Client: Which surface of the target does this minibinder cover?

Consultant: It covers a patch of helices and neighbouring loops on a thioredoxin-like fold domain-containing protein from Planctomycetia. All structures and binding outcomes here are computed, not measured.

Client: Here is the target: MERIVAGVIRWAVLAAIFSPTAKCLGDSPSAATDHAKPLFKHHSYPDAWTAAQESNKPILVYVTMPQCPHCTKMLDGTYGCAEVSEMVTGSFETLEASRYTHALLVEKLHIKWYPSTVLVGSNNKVLDMIEGYVDSETFKRRLQLGIASANNSTQTR

And the starting binder: QFYPYDEKGEKAFILDVLRYEYGLDPDDPAYARAYALVKAHRARLAAIEARYPPDPDDWFPYGYADDPAHFRELRELYRERERNKAEILA

This is the structural model for those sequences.
């Protein structure tokens, strides 16, 4: 499991001038099933927030619950797409929030649908609320817009 | 799932946390301890939130980002919850 991480570092040296747009689906053998790195690093909003103050990354809050087929589909399909997973882990401080363990956060975010993905700026402003399942192409565009919003945000509060 | 705002509702919620988040059956030796810790966490969280009520015009779920005491209390509470869960499931 953890032994595979070393291989990823070595290819980064070769890619300086090469930047084709990769499809999120299907026609390349996606290595999503072989990723050793967890998608969601943090387990509380205060920890994600603290990390975001140092990294200047926005926060991605994935809101889920047990026994949720659309949550499984979102996680395995959309988040499992290599380009999506690379954007998520590379551009965001990542938090998984459960309906049960994080009930207060879920309530304060007014979550109506599972799954939901909430993008939050490092200034505690919601940049996007992505309700329900969305496919990898749609999700990638939403992530790109959220990243751009985070870069243009003025500090408030 | 709806949980009434009374003692029966709190118990039902905690039982669901133990079943779905901890993966514990009532027969597990750690069950009673896990129940007590989740209940204590909920009480401490409620006490913190009563001292730092949210601004109704602010969506931020944990109060003001510029209140370091509020964030320190929440961060420490959730880190303690993580340690307790890890010890129970170890």
């Amino acid at each position: 499991m953890e032994r595979i991480v070393a291989g990823v570092i070595r290819w980064a040296v070769l890619a300086a001038i090469f930047s084709p747009t990769a499809k999120c689906l299907g026609d390349s053998p996606s290595a999503a099933t072989d990723h050793a790195k967890p998608l969601f690093k943090h387990h509380s909003y205060p920890d994600a927030w603290t990390a975001a103050q140092e990294s200047n990354k926005p926060i991605l809050v994935y809101v889920t619950m047990p026994q949720c087929p659309h949550c499984t589909k979102m996680l395995d399909g959309t988040y499992g797409c290599a380009e999506v997973s690379e954007m998520v882990t590379g551009s965001f401080e990542t938090l998984e929030a459960s309906r049960y363990t994080h009930a207060l956060l879920v309530e304060k975010l007014h979550i109506k649908w599972y799954p939901s993905t909430v993008l939050v700026g490092s200034n505690n402003k919601v940049l996007d609320m992505i309700e329900g399942y969305v496919d990898s192409e749609t999700f990638k565009r939403r992530l790109q817009l959220g990243i751009a919003s985070a870069n243009n945000s003025t500090q408030t509060r | 799932q709806f949980y009434p705002y009374d003692e029966k509702g709190e118990k039902a919620f905690i039982l669901d946390v133990l079943r779905y988040e901890y993966g514990l059956d009532p027969d597990d030796p750690a069950y009673a301890r896990a129940y007590a810790l989740v209940k204590a966490h909920r009480a401490r969280l409620a006490a913190i939130e009563a001292r730092y009520p949210p601004d109704p015009d602010d969506w931020f779920p944990y109060g003001y980002a510029d209140d370091p005491a509020h964030f320190r209390e929440l961060r420490e509470l959730y880190r303690e919850r993580e340690r307790n869960k890890a010890e129970i499931l170890a």

Does V17T with D66N improve binding?

Consultant: Yes, predicted binding improves greatly. In binder helix 1, Thr17 rests against target Tyr100 as valine did, adding a hydroxyl at similar size. Binder loop position 66 makes no lasting contact either way. Binder Tyr3 gains a hydrogen bond to Tyr100, and binder Glu21 one to its backbone, while binder Trp59 loses target Val120 and Asn124. A better polar fit around Tyr100 may explain the gain, but neither mutation is isolated. Both enter the parent sequence, the best design so far.

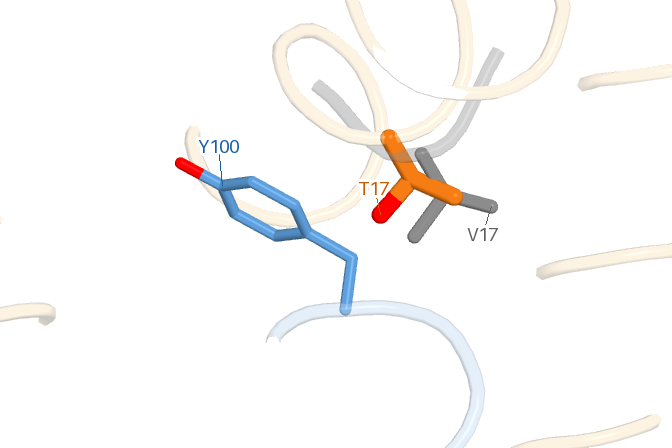
V17T beside target Tyr100, with the old side chain gray, the new orange and target residues blue. The close-ups each come from a single predicted structure, whose polar contacts are dashed; only those that persist from model to model count as bonds in the text.

Client: Does the D16P, P61G mutant bind more tightly than the parent sequence?

Consultant: No, far less tightly in the prediction. Binder Pro16 still meets target Tyr100, and loop Gly61 trades a slight touch on target Asn124 for a backbone hydrogen bond to target Lys108. However, binder Gln1 and Tyr3 release target Arg99 and Tyr100. Proline lacks a backbone hydrogen-bond donor and may distort helix 1.

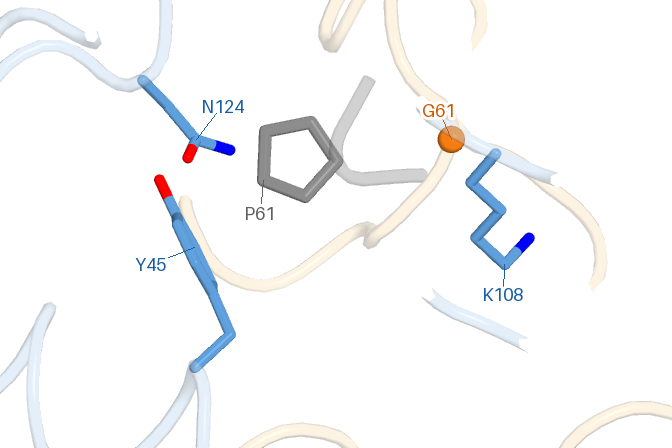
P61G with target Tyr45, Lys108 and Asn124.

Client: Tell me whether Y62D with E82I affects binding.

Consultant: It seems to: modelled binding weakens. Binder loop Tyr62 lay against target Lys108, whereas the shorter aspartate finds no steady partner. Ile82, in binder helix 3, keeps the contact with target His43. Losing the aromatic packing may matter, as may the loss of hydrogen bonds to target Tyr100.

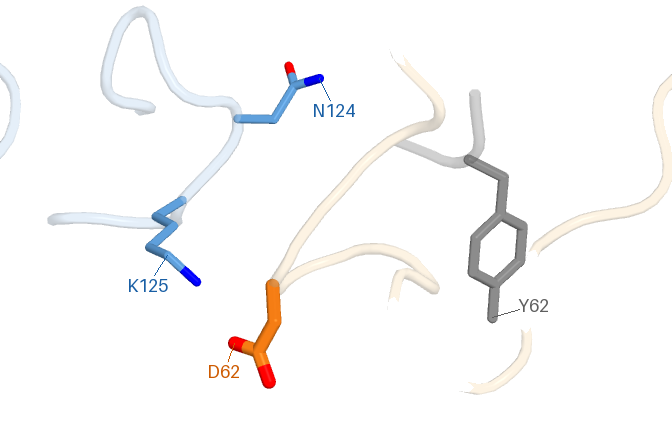
Y62D with target Asn124 and Lys125, the old binder overlaid on the new pose.

Client: Claim: the T17I, E82I mutant is a better binder than the parent sequence. Agree or disagree?

Consultant: Disagree; it is predicted to bind far worse. Binder positions 17 and 82 still touch target Tyr100 and His43 respectively, but binder Tyr3 comes off Tyr100. Position 17 may prefer something small and polar, although Ile82 could share the blame.

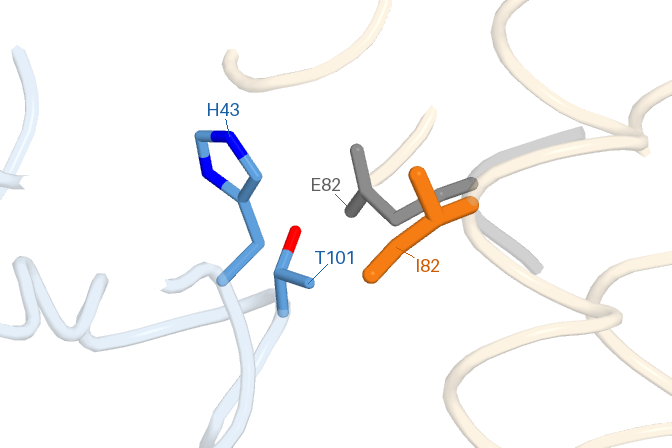
E82I with target His43 and Thr101.

Client: How does P61I with Y78D alter recognition of the target?

Consultant: Predicted recognition worsens. Binder Ile61 sits more firmly on target Asn124 than proline did. In helix 3, though, Asp78 only grazes target Ser44, where tyrosine packed. Binder Trp59 and Phe60 also lose target Val126 and Tyr45, so reduced aromatic packing is a plausible cause.

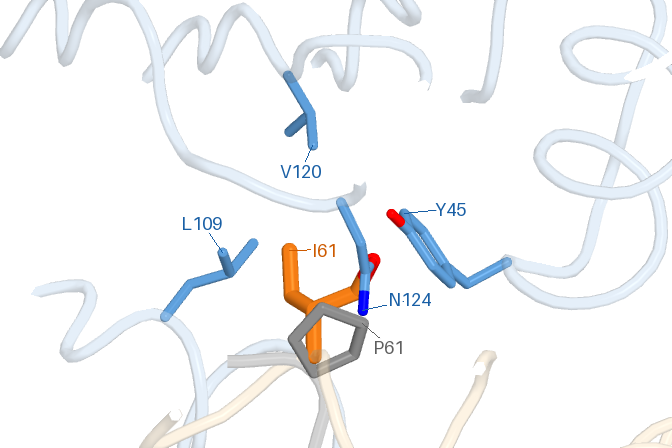
P61I with target Tyr45, Leu109, Val120 and Asn124.

Client: Does Y20N with Y64M improve binding?

Consultant: No, it makes computed binding worse. Tyr20 in binder helix 1 spanned target Pro66, Gln67 and Tyr100; asparagine adds a hydrogen bond to Tyr100 but loses Gln67. Binder loop Tyr64 lay on target Tyr45, while methionine merely brushes target Asn124. The broad rings probably cover these surfaces better.

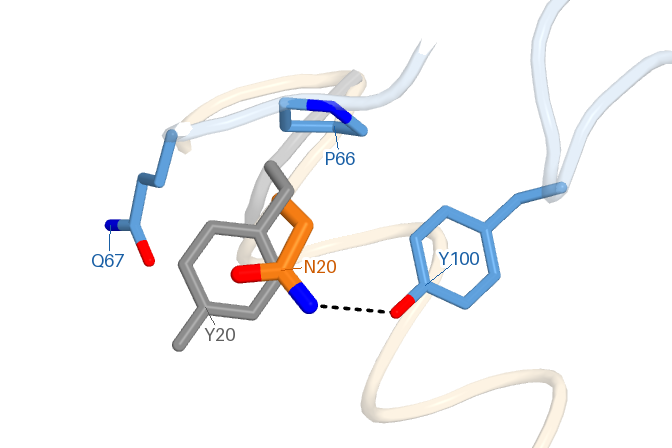
Y20N with target Pro66, Gln67 and Tyr100.

Client: Does the L45Y, R81S mutant bind more tightly than the parent sequence?

Consultant: No, it is expected to bind less tightly. In binder helix 2, Tyr45 keeps leucine's contact with target Leu104, adds Ala103 and hydrogen-bonds to Glu107. In helix 3, Ser81 scarcely reaches target Thr101, where arginine rested. Hydrogen bonds to target Arg99 and Tyr100 also disappear, perhaps outweighing the additions.

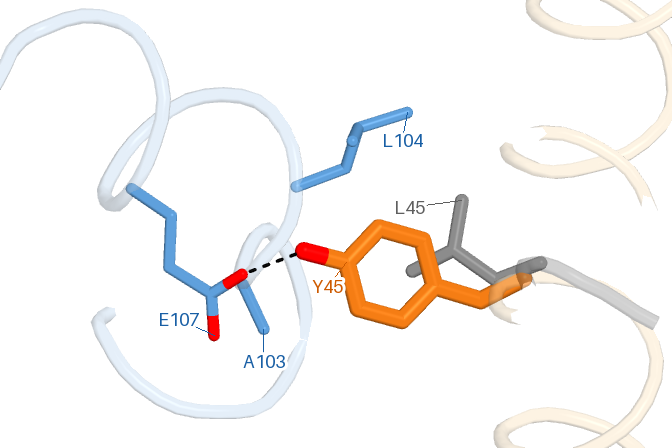
L45Y with target Ala103, Leu104 and Glu107, the old binder overlaid on the new pose.

Client: Tell me whether L45I with H70Y affects binding.

Consultant: It seems to: predicted binding improves. Binder Ile45 stays on target Leu104 with a differently branched hydrophobic side chain. In helix 3, Tyr70 skims target Leu104 and Lys108, where histidine had no stable contact. Binder Tyr78 gains target Pro46, and binder Arg81 bonds to the backbone of target Thr101, but binder Glu21 loses hydrogen bonds. These mixed changes don't clearly explain the gain. Both mutations are carried forward.

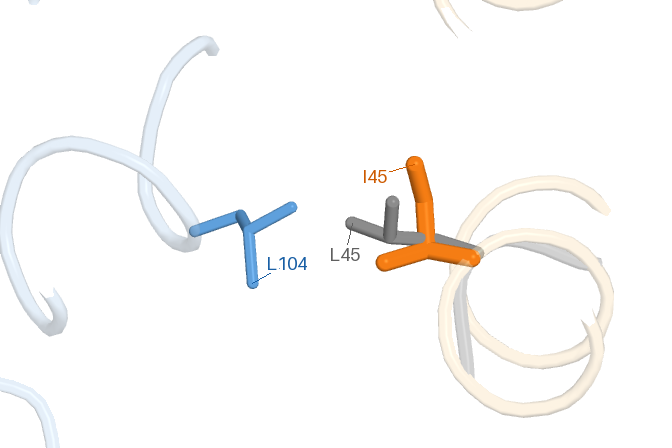
L45I with target Leu104, the old binder overlaid on the new pose.

Client: Claim: the P61K, L74M mutant beats the parent sequence. Agree or disagree?

Consultant: Disagree; modelled binding is about equal. Binder Lys61 gives up proline's faint contact with target Lys108, and Met74 in helix 3 covers target Pro46 as leucine did. Losing a marginal contact while conserving a hydrophobic one plausibly costs little. Neither mutation is kept.

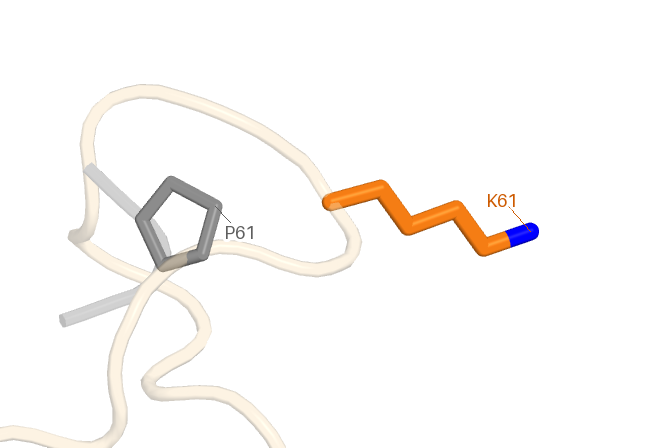
P61K, the old binder overlaid on the new pose, with no target residue close enough to draw.

Client: How does F2A with E82R alter recognition?

Consultant: Recognition is predicted to improve. In the parent sequence, neither binder residue holds a steady contact. Now Ala2, in the opening loop, lightly touches target Arg99, while Arg82 packs against target His43 and hydrogen-bonds to it. Binder Glu21 also regains a bond to target Thr101. Arginine's reach and hydrogen-bond donors may help, though Ala2 could contribute. Both join the parent sequence.

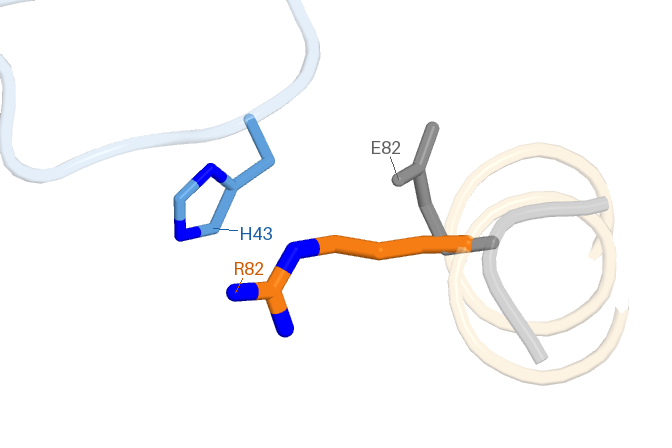
E82R with target His43.

Client: Does E21W with R81Y improve binding?

Consultant: No, predicted binding becomes much worse. Glu21 in binder helix 1 hydrogen-bonded to target Ser98 and Thr101, including the latter's backbone. Tryptophan adds packing against target Pro66 but loses the Ser98 and backbone bonds. Binder Tyr81 hardly touches Thr101, unlike arginine. This hydroxyl-rich spot probably suits a carboxylate better than bulky rings.

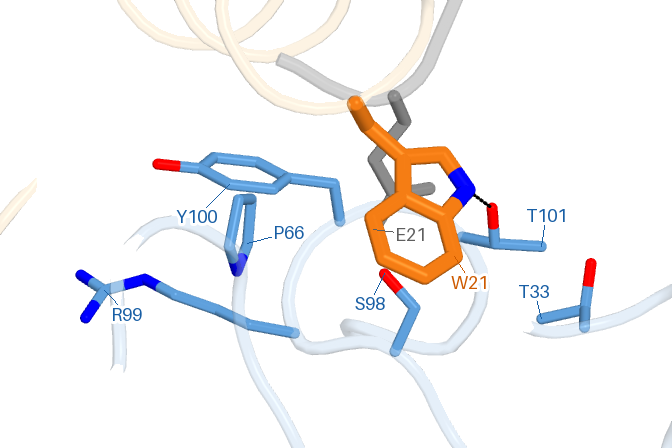
E21W with target Pro66, Ser98, Tyr100 and Thr101 among the residues drawn.

Client: Does the N66L, R75A mutant bind more tightly than the parent sequence?

Consultant: No, about as tightly, by prediction. Binder Leu66 loses asparagine's glancing contact with target Asn124. In helix 3, Ala75 only brushes target Pro46 and Asp47, where arginine packed. Those contacts appear dispensable, unless the mutations offset each other. The parent sequence stays.

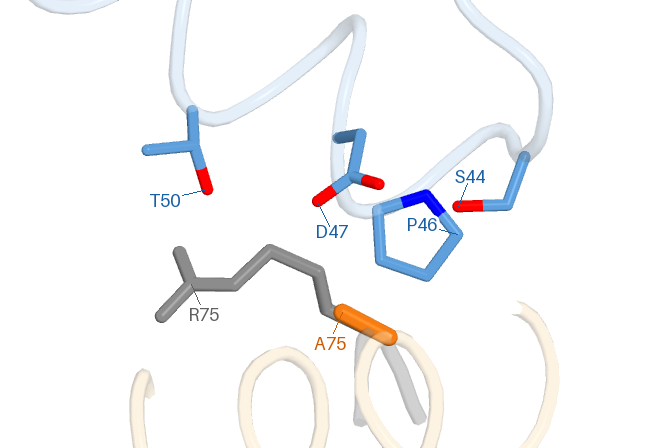
R75A with target Ser44, Pro46, Asp47 and Thr50.

Client: Tell me whether Y20R with E49R affects binding.

Consultant: It seems to: computed binding weakens sharply. The mutant cannot be placed reliably, so its contacts are unknown. Binder Tyr20 had covered target Pro66, Gln67 and Tyr100, while Glu49 in helix 2 touched target Leu104 and formed a salt bridge with target Lys108. Arginine at 49 might repel that lysine, compounding the loss of the ring.

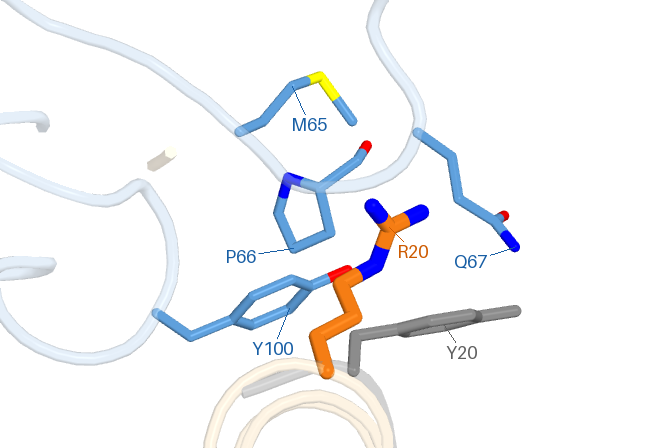
Y20R with target Met65, Pro66, Gln67 and Tyr100, the mutant overlaid on the earlier design's pose.

Client: Claim: the F13V, D16Y mutant is the better binder. Agree or disagree?

Consultant: Disagree; expected binding is far worse. Phe13 in binder helix 1 lay across target Tyr100 and Ala103, but the smaller valine barely reaches Tyr100. Binder Tyr16 keeps aspartate's contact with Tyr100, yet binder Gln1 and Tyr3 detach from target Arg99 and Tyr100. Either lost bulk at 13 or added bulk at 16 could be responsible.

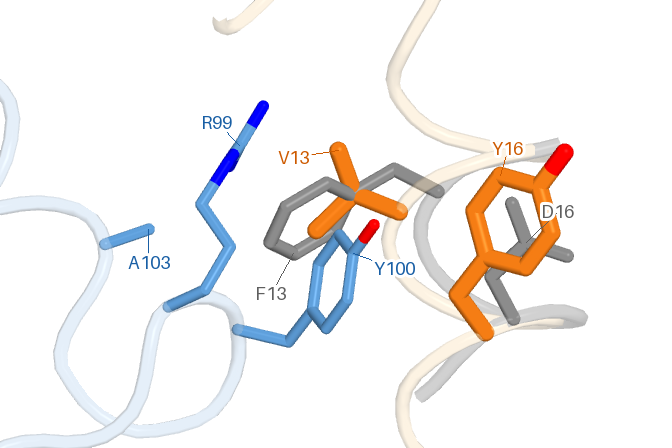
F13V and D16Y with target Arg99, Tyr100 and Ala103.

Client: How does D16M with L74F alter recognition?

Consultant: Recognition worsens in the model. Binder Met16 retains target Tyr100, and binder Phe74 retains target Pro46 and Leu104. The binder's opening loop, however, leaves target Arg99 and Tyr100 for Ala103 and Glu107. Every mutant replacing Asp16 loses those same contacts, suggesting that aspartate helps position the loop, although it is never changed alone.

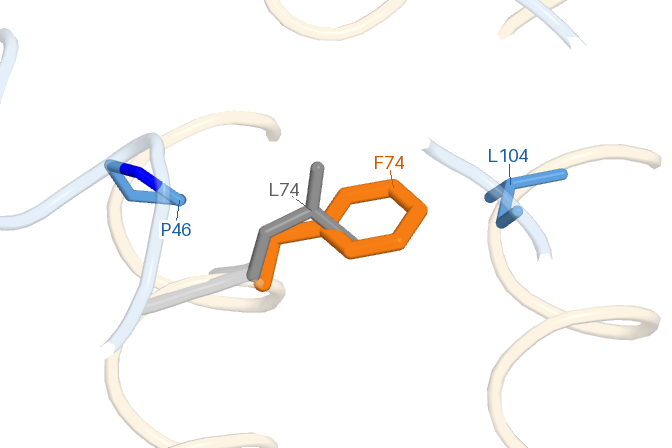
L74F with target Pro46 and Leu104.

Client: Which design comes out best overall?

Consultant: The one carrying F2A, V17T, L45I, D66N, H70Y and E82R. It is predicted to bind far better than the start, with a confidently modelled interface: QAYPYDEKGEKAFILDTLRYEYGLDPDDPAYARAYALVKAHRARIAAIEARYPPDPDDWFPYGYANDPAYFRELRELYRERRRNKAEILA

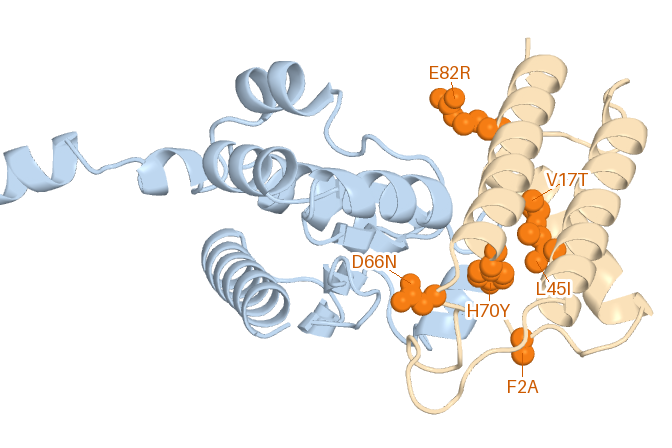
The final complex, with the target pale blue, the binder pale orange and side chains that differ from the start as orange spheres.

Client: What does this target want from a binder?

Consultant: Since the mutations come in pairs, individual preferences are inferences. The predictions favor surrounding target Tyr100 with the binder's aromatic Tyr3, Phe13 and Tyr20 and small polar Asp16 and Thr17, while binder Glu21 accepts hydrogen bonds from target Ser98 and Thr101.

Further along, they favor a branched aliphatic residue at binder position 45 against target Leu104, an acid at 49 facing target Lys108, and arginines at 81 and 82 reaching target Thr101 and His43. The binder's aromatic Phe60, Tyr64, Phe71 and Tyr78 cover the surface around target Tyr45 and Pro46. Binder position 75 appears more forgiving.

They argue against proline in helix 1, a bulky ring at 21, reversing the charge at 49 and shrinking the interface aromatics. Above all, they disfavor new contacts that come at the cost of binder Tyr3's hold on target Tyr100.